Student: What does the starting design look like on its target? It is a nanobody against a Rap1a immunity protein domain-containing protein from Pseudomonadota.

Target sequence: MRRVALICMLSASVASQAQEVRTWHFSGADLIAAMEGKMPSEIRDASLGRQFSSAYAQAYVSGIADQTQGTVWCTRTGVLPHELKDRVHSYLTALPDSRLKTNAGPLVGEALARSFPCR

Starting nanobody: QVQLQESGGGLVQAGGSLRLSCAASGYTDDIVATGWYRQAPGKEREFVAAIYRDGDIDYADSVKGRFTISRDNAKNTVYLQMNSLKPEDTAVYYCAALATDDDILVPYWGQGTQVTVSS

Predicted structure:
């Protein structure tokens, strides 16, 4: 009880600060950088680092696309993964910096809804 | 997080006009697109028109030149001016919006307003 009470008080303080600091994984700007092969990583080989960055960005876009298909954006014929990424990149690079500082997830959805609206 | 209320439906003779309104309330700054869909009895819901945050507009081919979508940001209201109405325009008209809700892009729907075009 005594040791648990002290640990709980410290944990409560740390948990309060941790709960207040809820950052998004990627901002729109971070996703642009990843798409362009510029995402920071511990990979020392430059070519492999660029490949990792591009694949990561592709997977990020594809995950949002899969979750939102049929409700936010629609396709009757399917869309290739690289076309999804290209459309998202074009949309994001046209946004003002204030929008690019926000969570990339909804921004991907916006891009897909503009390119492939549900009819 | 966003509520949509349609108004302006009714009975009109062919060749006539109606103006539909979609008033948005709640977190309206998070709306990225607002539009209109319609559903006639026994048919699938179909796209009519949309207006995007950046001001771009899209219309279904069946309504181009007859319908005009517009937005009054001060009133958080989107309008559909429907001219040269035809019996095949008879449907329930639904307002729809895409908006961010807790970092997720979500579609919102109004309750619908009936438009009936008599011969």
């Amino acid at each position: 009880m005594r040791r648990v009470a002290l640990i709980c008080m410290l944990s409560a303080s740390v948990a309060s600060q941790a709960q207040e600091v809820r950052t998004w994984h990627f901002s729109g700007a971070d996703l642009i950088a990843a798409m362009e092969g510029k995402m920071p990583s511990e990979i020392r080989d430059a070519s492999l680092g660029r490949q990792f960055s591009s694949a990561y960005a592709q997977a990020y876009v594809s995950g949002i696309a899969d979750q939102t298909q049929g409700t936010v954006w629609c396709t009757r014929t399917g869309v290739l993964p690289h076309e999804l990424k290209d459309r998202v990149h074009s949309y994001l690079t046209a946004l003002p910096d204030s929008r690019l500082k926000t969570n990339a997830g909804p921004l991907v959805g916006e891009a897909l809804a503009r390119s492939f609206p549900c009819r | 997080q966003v509520q949509l209320q349609e108004s302006g439906g009714g009975l009109v003779q062919a060749g006539g006009s109606l103006r539909l309104s979609c008033a948005a309330s709640g977190y309206t700054d998070d709306i990225v697109a607002t539009g209109w869909y319609r559903q006639a009895p026994g048919k699938e819901r179909e796209f009519v028109a949309a207006i995007y945050r950046d001001g771009d507009i899209d219309y279904a081919d069946s309504v181009k030149g007859r319908f005009t979508i517009s937005r009054d940001n001060a009133k958080n209201t989107v309008y559909l001016q429907m001219n040269s109405l035809k019996p095949e325009d008879t449907a329930v008209y639904y307002c729809a919006a895409l908006a961010t809700d807790d970092d997720i892009l979500v579609p919102y729907w109004g309750q619908g307003t009936q438009v009936t075009v008599s011969s």

Tutor: All the structures and outcomes here are a model's predictions, unverified by experiment. Residues are numbered sequentially along each chain, without an antibody scheme.

The nanobody's CDR2 loop meets two target arginines. Its Tyr52 lies against Arg114, its Asp54 and Asp56 form salt bridges with that same arginine, and its Asp58 pairs with Arg119. From the framework, Phe47 rests on target Arg119 and Tyr37 hydrogen-bonds to the backbone of target Cys118. CDR1 touches target Glu110 through Val32. In CDR3, Leu98 meets target Val72, Pro107 meets target Thr71, and Leu105 lies between Val72 and a target helix.

Each trial is compared with the best design so far, called the template.

Student: What happens on changing binder Tyr52 to Thr?

Tutor: This removes the ring lying against target Arg114. Predicted affinity is far lower, and the template stays. The model cannot place the variant reliably, so there are no new contacts to describe. Probably a short threonine cannot replace the broad face that tyrosine offers an arginine.

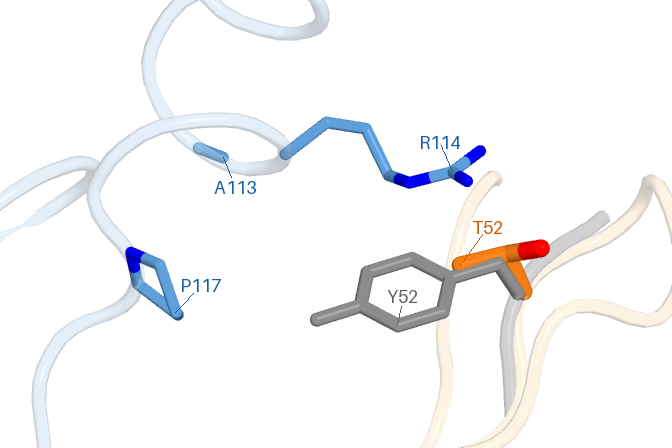
Binder Tyr52 to Thr is laid onto the earlier pose, with the old side chain gray, the new one orange, and target Ala113, Arg114 and Pro117 blue. Each close-up shows one of several predicted models, with close polar atoms joined by dashes; the description keeps to bonds found in a majority of the models.

Student: And binder Leu105 to His?

Tutor: The leucine nestles among target Val72, Pro106, Gly109 and Glu110. The variant ranks far lower and is dropped. Again no dependable pose emerges, but this largely nonpolar spot plausibly suits a greasy side chain better than a polar ring.

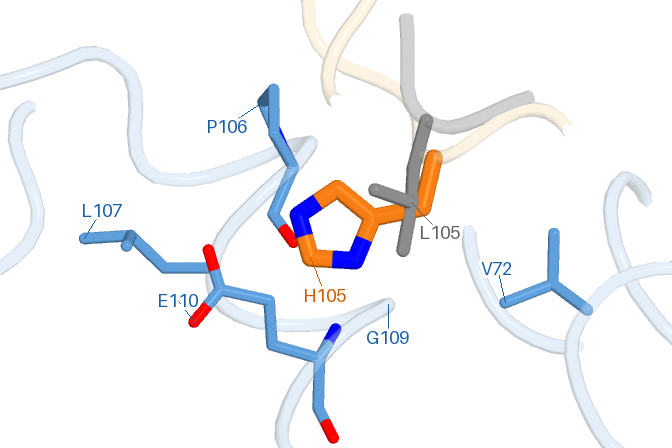
Binder Leu105 to His is overlaid on the earlier pose beside target Val72, Pro106, Gly109 and Glu110.

Student: What about binder Arg53 to Tyr?

Tutor: The arginine sits near another positive charge, target Arg99. Replacing it is computed to be favorable, and this becomes the template. Tyrosine only brushes target Tyr91, Leu95, Arg99 and Glu110, so the gain may owe more to relieved repulsion than to new packing.

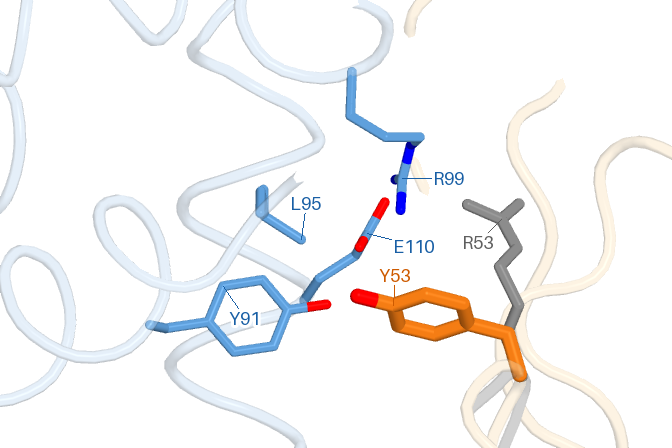
Binder Arg53 to Tyr appears with target Tyr91, Leu95, Arg99 and Glu110.

Student: How does binder Val32 to Phe fare?

Tutor: This CDR1 valine rests on target Glu110. Predicted affinity is higher with phenylalanine, which joins Tyr53 in the template. The ring reaches both Glu110 and Arg114 on the target helix, and its flat, nonpolar face probably fits that surface well. Elsewhere, binder Tyr53 gains a hydrogen bond to target Arg99, while binder Leu105 loses its packing against target Pro106.

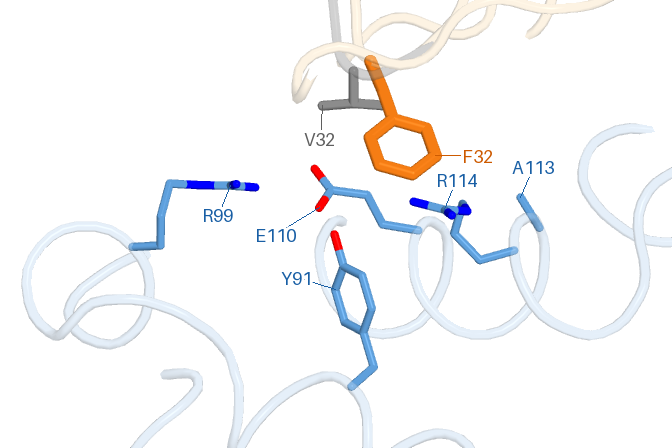
Binder Val32 to Phe is shown among target Tyr91, Arg99, Glu110, Ala113 and Arg114.

Student: In CDR3, what comes of Leu98 to Tyr?

Tutor: In the current template, the leucine just grazes target Thr71, Val72 and Ala113. The variant ranks lower, so leucine stays. Tyrosine does press against target Val72, but binder Tyr37 loses its packing against target Cys118. The larger ring may win its own contact at a neighbor's expense.

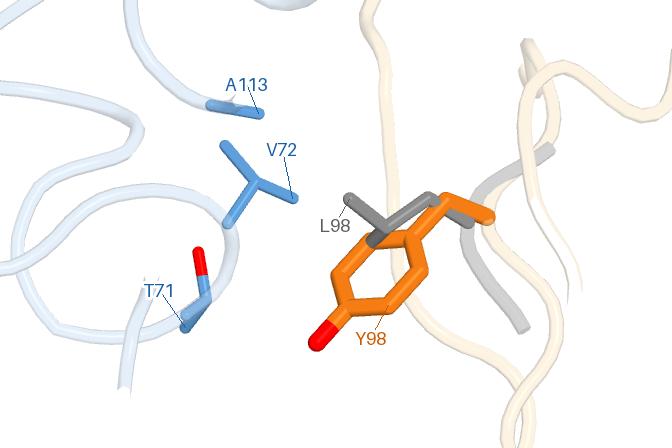
Binder Leu98 to Tyr is drawn with target Thr71, Val72 and Ala113.

Student: What does binder Phe32 to Arg do?

Tutor: It gives up the ring spanning target Glu110 and Arg114. The change is predicted to destabilize the complex greatly and is discarded. Arginine lies against target Glu110 and forms a salt bridge with it, but also comes near target Arg99. Repulsion and the missing ring likely outweigh the new charge pair.

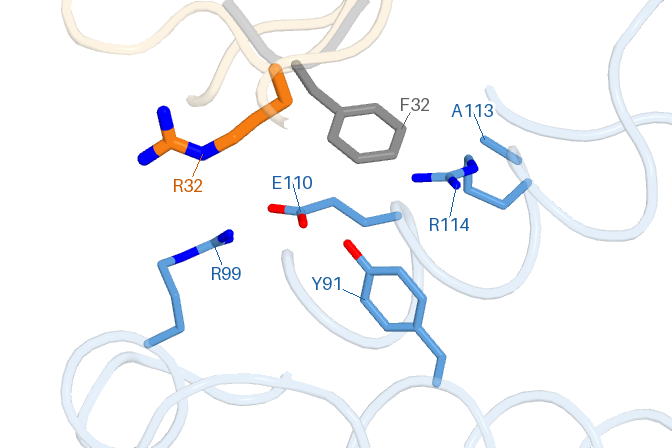
Binder Phe32 to Arg appears with target Tyr91, Arg99, Glu110, Ala113 and Arg114.

Student: And Phe32 to Thr at the same position?

Tutor: The same ring comes off target Glu110 and Arg114. By the model, this variant is less likely to bind, so phenylalanine remains. Threonine keeps only the Glu110 contact, apparently covering too little of the helix.

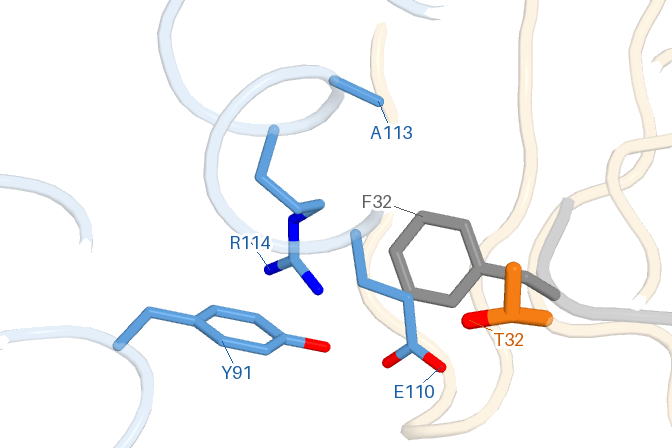
Binder Phe32 to Thr is shown beside target Tyr91, Glu110, Ala113 and Arg114.

Student: What follows from binder Leu98 to Gly?

Tutor: This deletes the side chain that skims target Thr71, Val72 and Ala113. Predicted affinity is much lower, and the template holds. Glycine makes no lasting target contact, although binder Phe32 gains one with target Ala113. Such light contacts hardly explain so large a loss. Leucine may support the shape of CDR3, which flexible glycine could loosen.

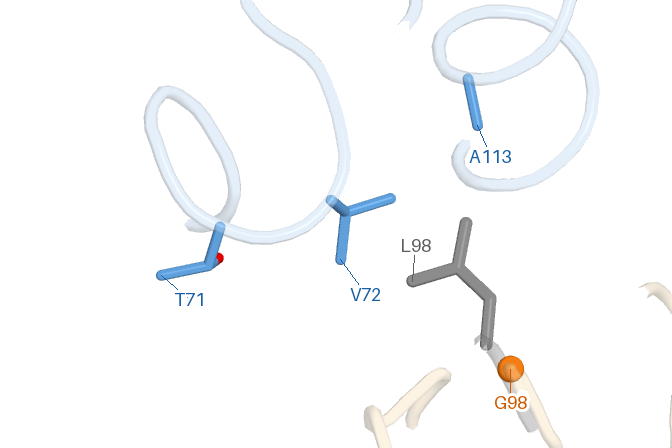
Binder Leu98 to Gly is drawn near target Thr71, Val72 and Ala113.

Student: What about two CDR1 changes together, Asp30 to Gly and Ala33 to Lys?

Tutor: Neither original residue touches the target consistently. The pair ranks higher, and both enter the template. Gly30 still makes no stable contact, while Lys33 lightly touches target Ala113 and Pro117. Binder Leu105 regains its packing against target Pro106, but binder Tyr37 loses its packing against target Cys118, and binder Tyr53 its hydrogen bond to target Arg99. These mixed shifts offer no clear explanation, and neither change can be credited alone.

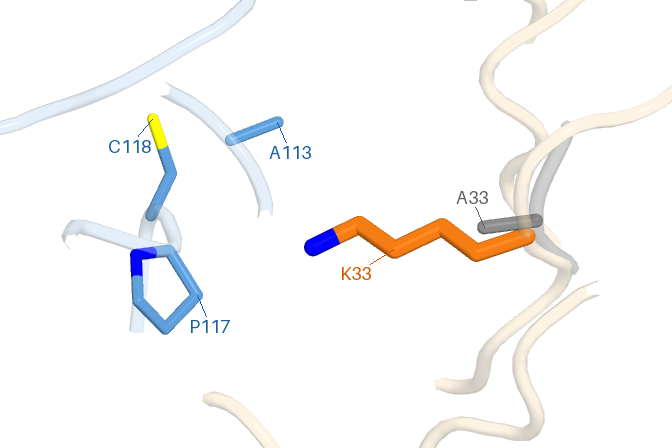
Binder Ala33 to Lys appears with target Ala113, Pro117 and Cys118.

Student: How does binder Tyr59 to Gln compare?

Tutor: This CDR2 tyrosine makes only glancing contact with target Arg119. Predicted affinity is about the same, and the template is kept. Glutamine touches that arginine just as lightly, while binder Leu105 eases off target Pro106. Position 59 seems peripheral to the interface.

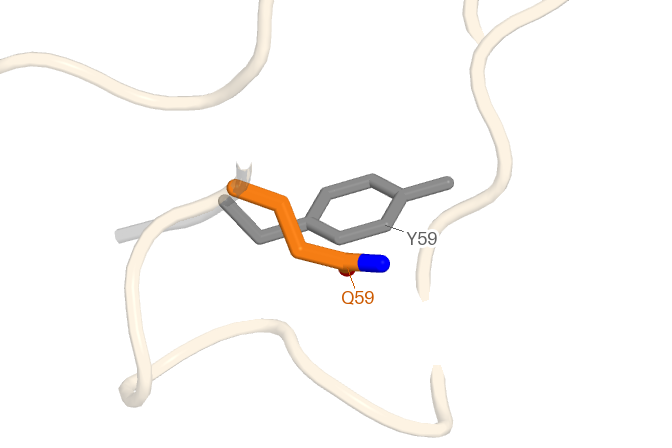
Binder Tyr59 to Gln is shown with no target residue near enough to draw.

Student: What happens with binder Phe32 to Leu?

Tutor: In this template, the ring rests on target Glu110. Leucine is computed to be strongly unfavorable and is not adopted. It still contacts Glu110, but binder Leu105 loses its packing against target Pro106. The contacts explain little of so large a drop, though the result suggests that shape matters here as well as greasiness.

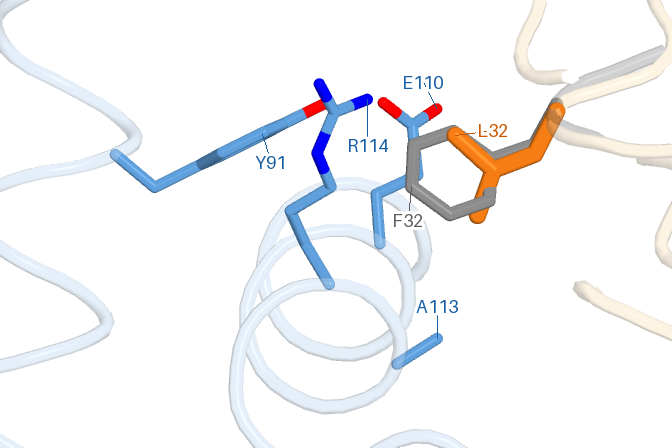
Binder Phe32 to Leu is drawn among target Tyr91, Glu110, Ala113 and Arg114.

Student: And Pro107 to Val, in CDR3?

Tutor: Proline leans on target Thr71. The variant ranks about level with the template, which stays. Valine brushes target Thr71 and Val72, and a backbone hydrogen bond appears between binder Tyr59 and target Arg119. Either small nonpolar residue seems acceptable here.

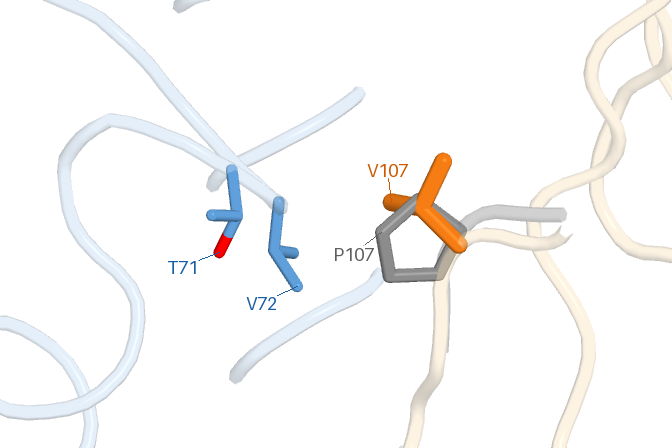
Binder Pro107 to Val appears beside target Thr71 and Val72.

Student: What about binder Asp54 to Tyr together with Asp58 to Glu?

Tutor: These aspartates form salt bridges with target Arg114 and Arg119, respectively. The model makes this variant far less likely to bind, so neither change is kept. Tyr54 lies against target Leu95 and hydrogen-bonds to target Arg99, while Glu58 preserves the Arg119 bridge. Losing a bridge to Arg114 is a plausible cause, but the longer acid at position 58 could also contribute.

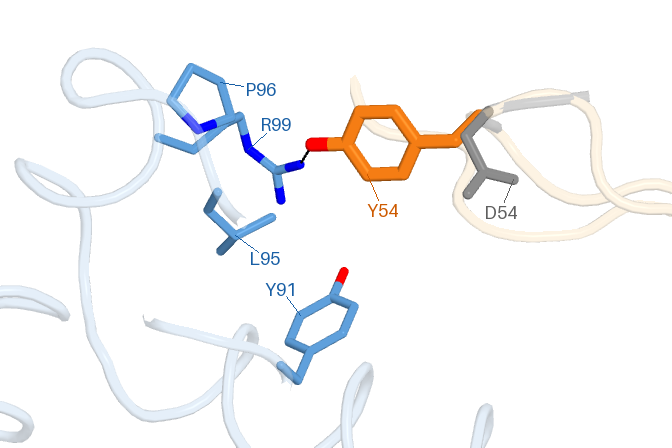
Binder Asp54 to Tyr is shown with the old binder laid onto the new pose, near target Tyr91, Leu95, Pro96 and Arg99.

Student: What does binder Asp54 to Ser do alone?

Tutor: It removes one of the acids paired with target Arg114. Predicted affinity is lower, and aspartate stays. Serine finds no lasting partner, and binder Pro107 loses its packing against target Thr71. This single change supports the idea that the charge at position 54 matters.

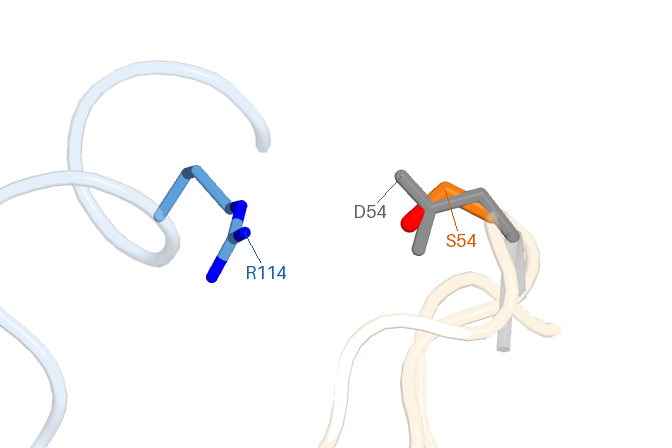
Binder Asp54 to Ser is drawn with target Arg114.

Student: How about binder Phe32 to Tyr?

Tutor: This adds a hydroxyl to the ring resting on target Glu110. It is predicted to destabilize the complex, so the template keeps phenylalanine. Tyrosine retains that contact and adds a hydrogen bond to the Glu110 backbone. The bond may not repay the cost of taking the hydroxyl out of water and fitting it in.

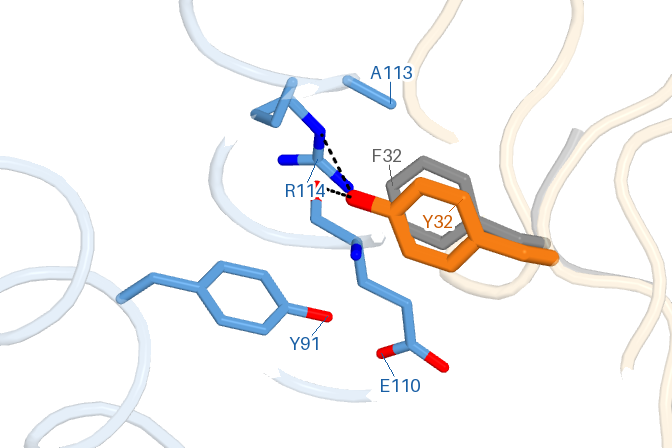
Binder Phe32 to Tyr appears among target Tyr91, Glu110, Ala113 and Arg114.

Student: And binder Asp58 to Tyr combined with Ile104 to Phe?

Tutor: The aspartate pairs with target Arg119, and the CDR3 isoleucine grazes target Pro106. This variant ranks far lower and is set aside. Its placement is too uncertain to give contacts. Losing the salt bridge could be responsible, as could the added bulk in CDR3, and the trial cannot separate them.

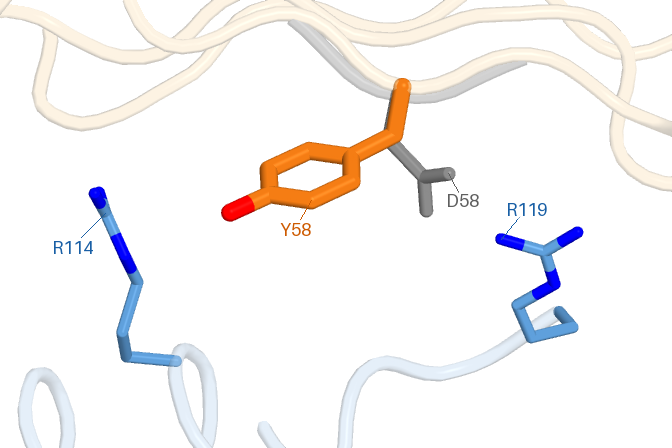
Binder Asp58 to Tyr is overlaid on the earlier pose beside target Arg114 and Arg119.

Student: Which design ranks highest overall?

Tutor: The one carrying Asp30 to Gly, Val32 to Phe, Ala33 to Lys and Arg53 to Tyr. It ranks far higher than the start, and the model is moderately confident of its interface.

Final nanobody: QVQLQESGGGLVQAGGSLRLSCAASGYTDGIFKTGWYRQAPGKEREFVAAIYYDGDIDYADSVKGRFTISRDNAKNTVYLQMNSLKPEDTAVYYCAALATDDDILVPYWGQGTQVTVSS

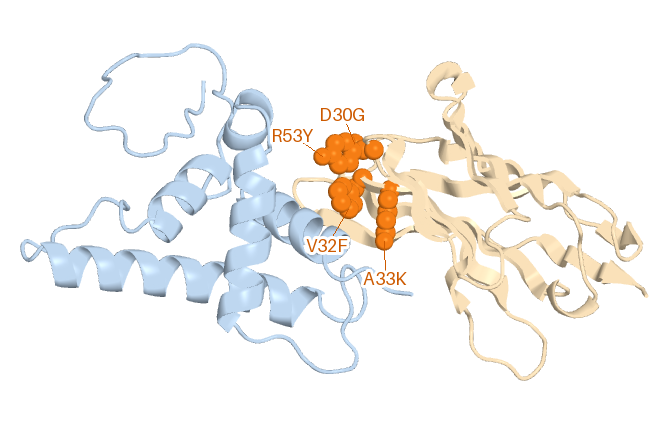
The whole final complex shows the target in pale blue and the binder in pale orange, with side chains that differ from the start as orange spheres.

Student: So what does this target want from a binder?

Tutor: The predictions favor acids and aromatic rings around its Arg114 and Arg119. Binder Tyr52, Asp54 and Asp56 serve the first, and Asp58, Tyr37 and Phe47 the second, though only positions 52 and 54 are tested singly. Against the target helix, they favor phenylalanine at binder position 32, ahead of valine, threonine, leucine, arginine and tyrosine. Around target Val72, they favor leucines at binder positions 98 and 105. Binder Gly30 and Lys33 are favored as a pair, while positions 59 and 107 show some tolerance.

They argue against placing a positive charge near target Arg99, stripping acids from CDR2, shrinking binder Tyr52, putting a polar ring at 105, or using glycine or a bulky ring at 98. At position 32, even a new salt bridge or hydrogen bond is predicted to be a poor trade for the plain ring.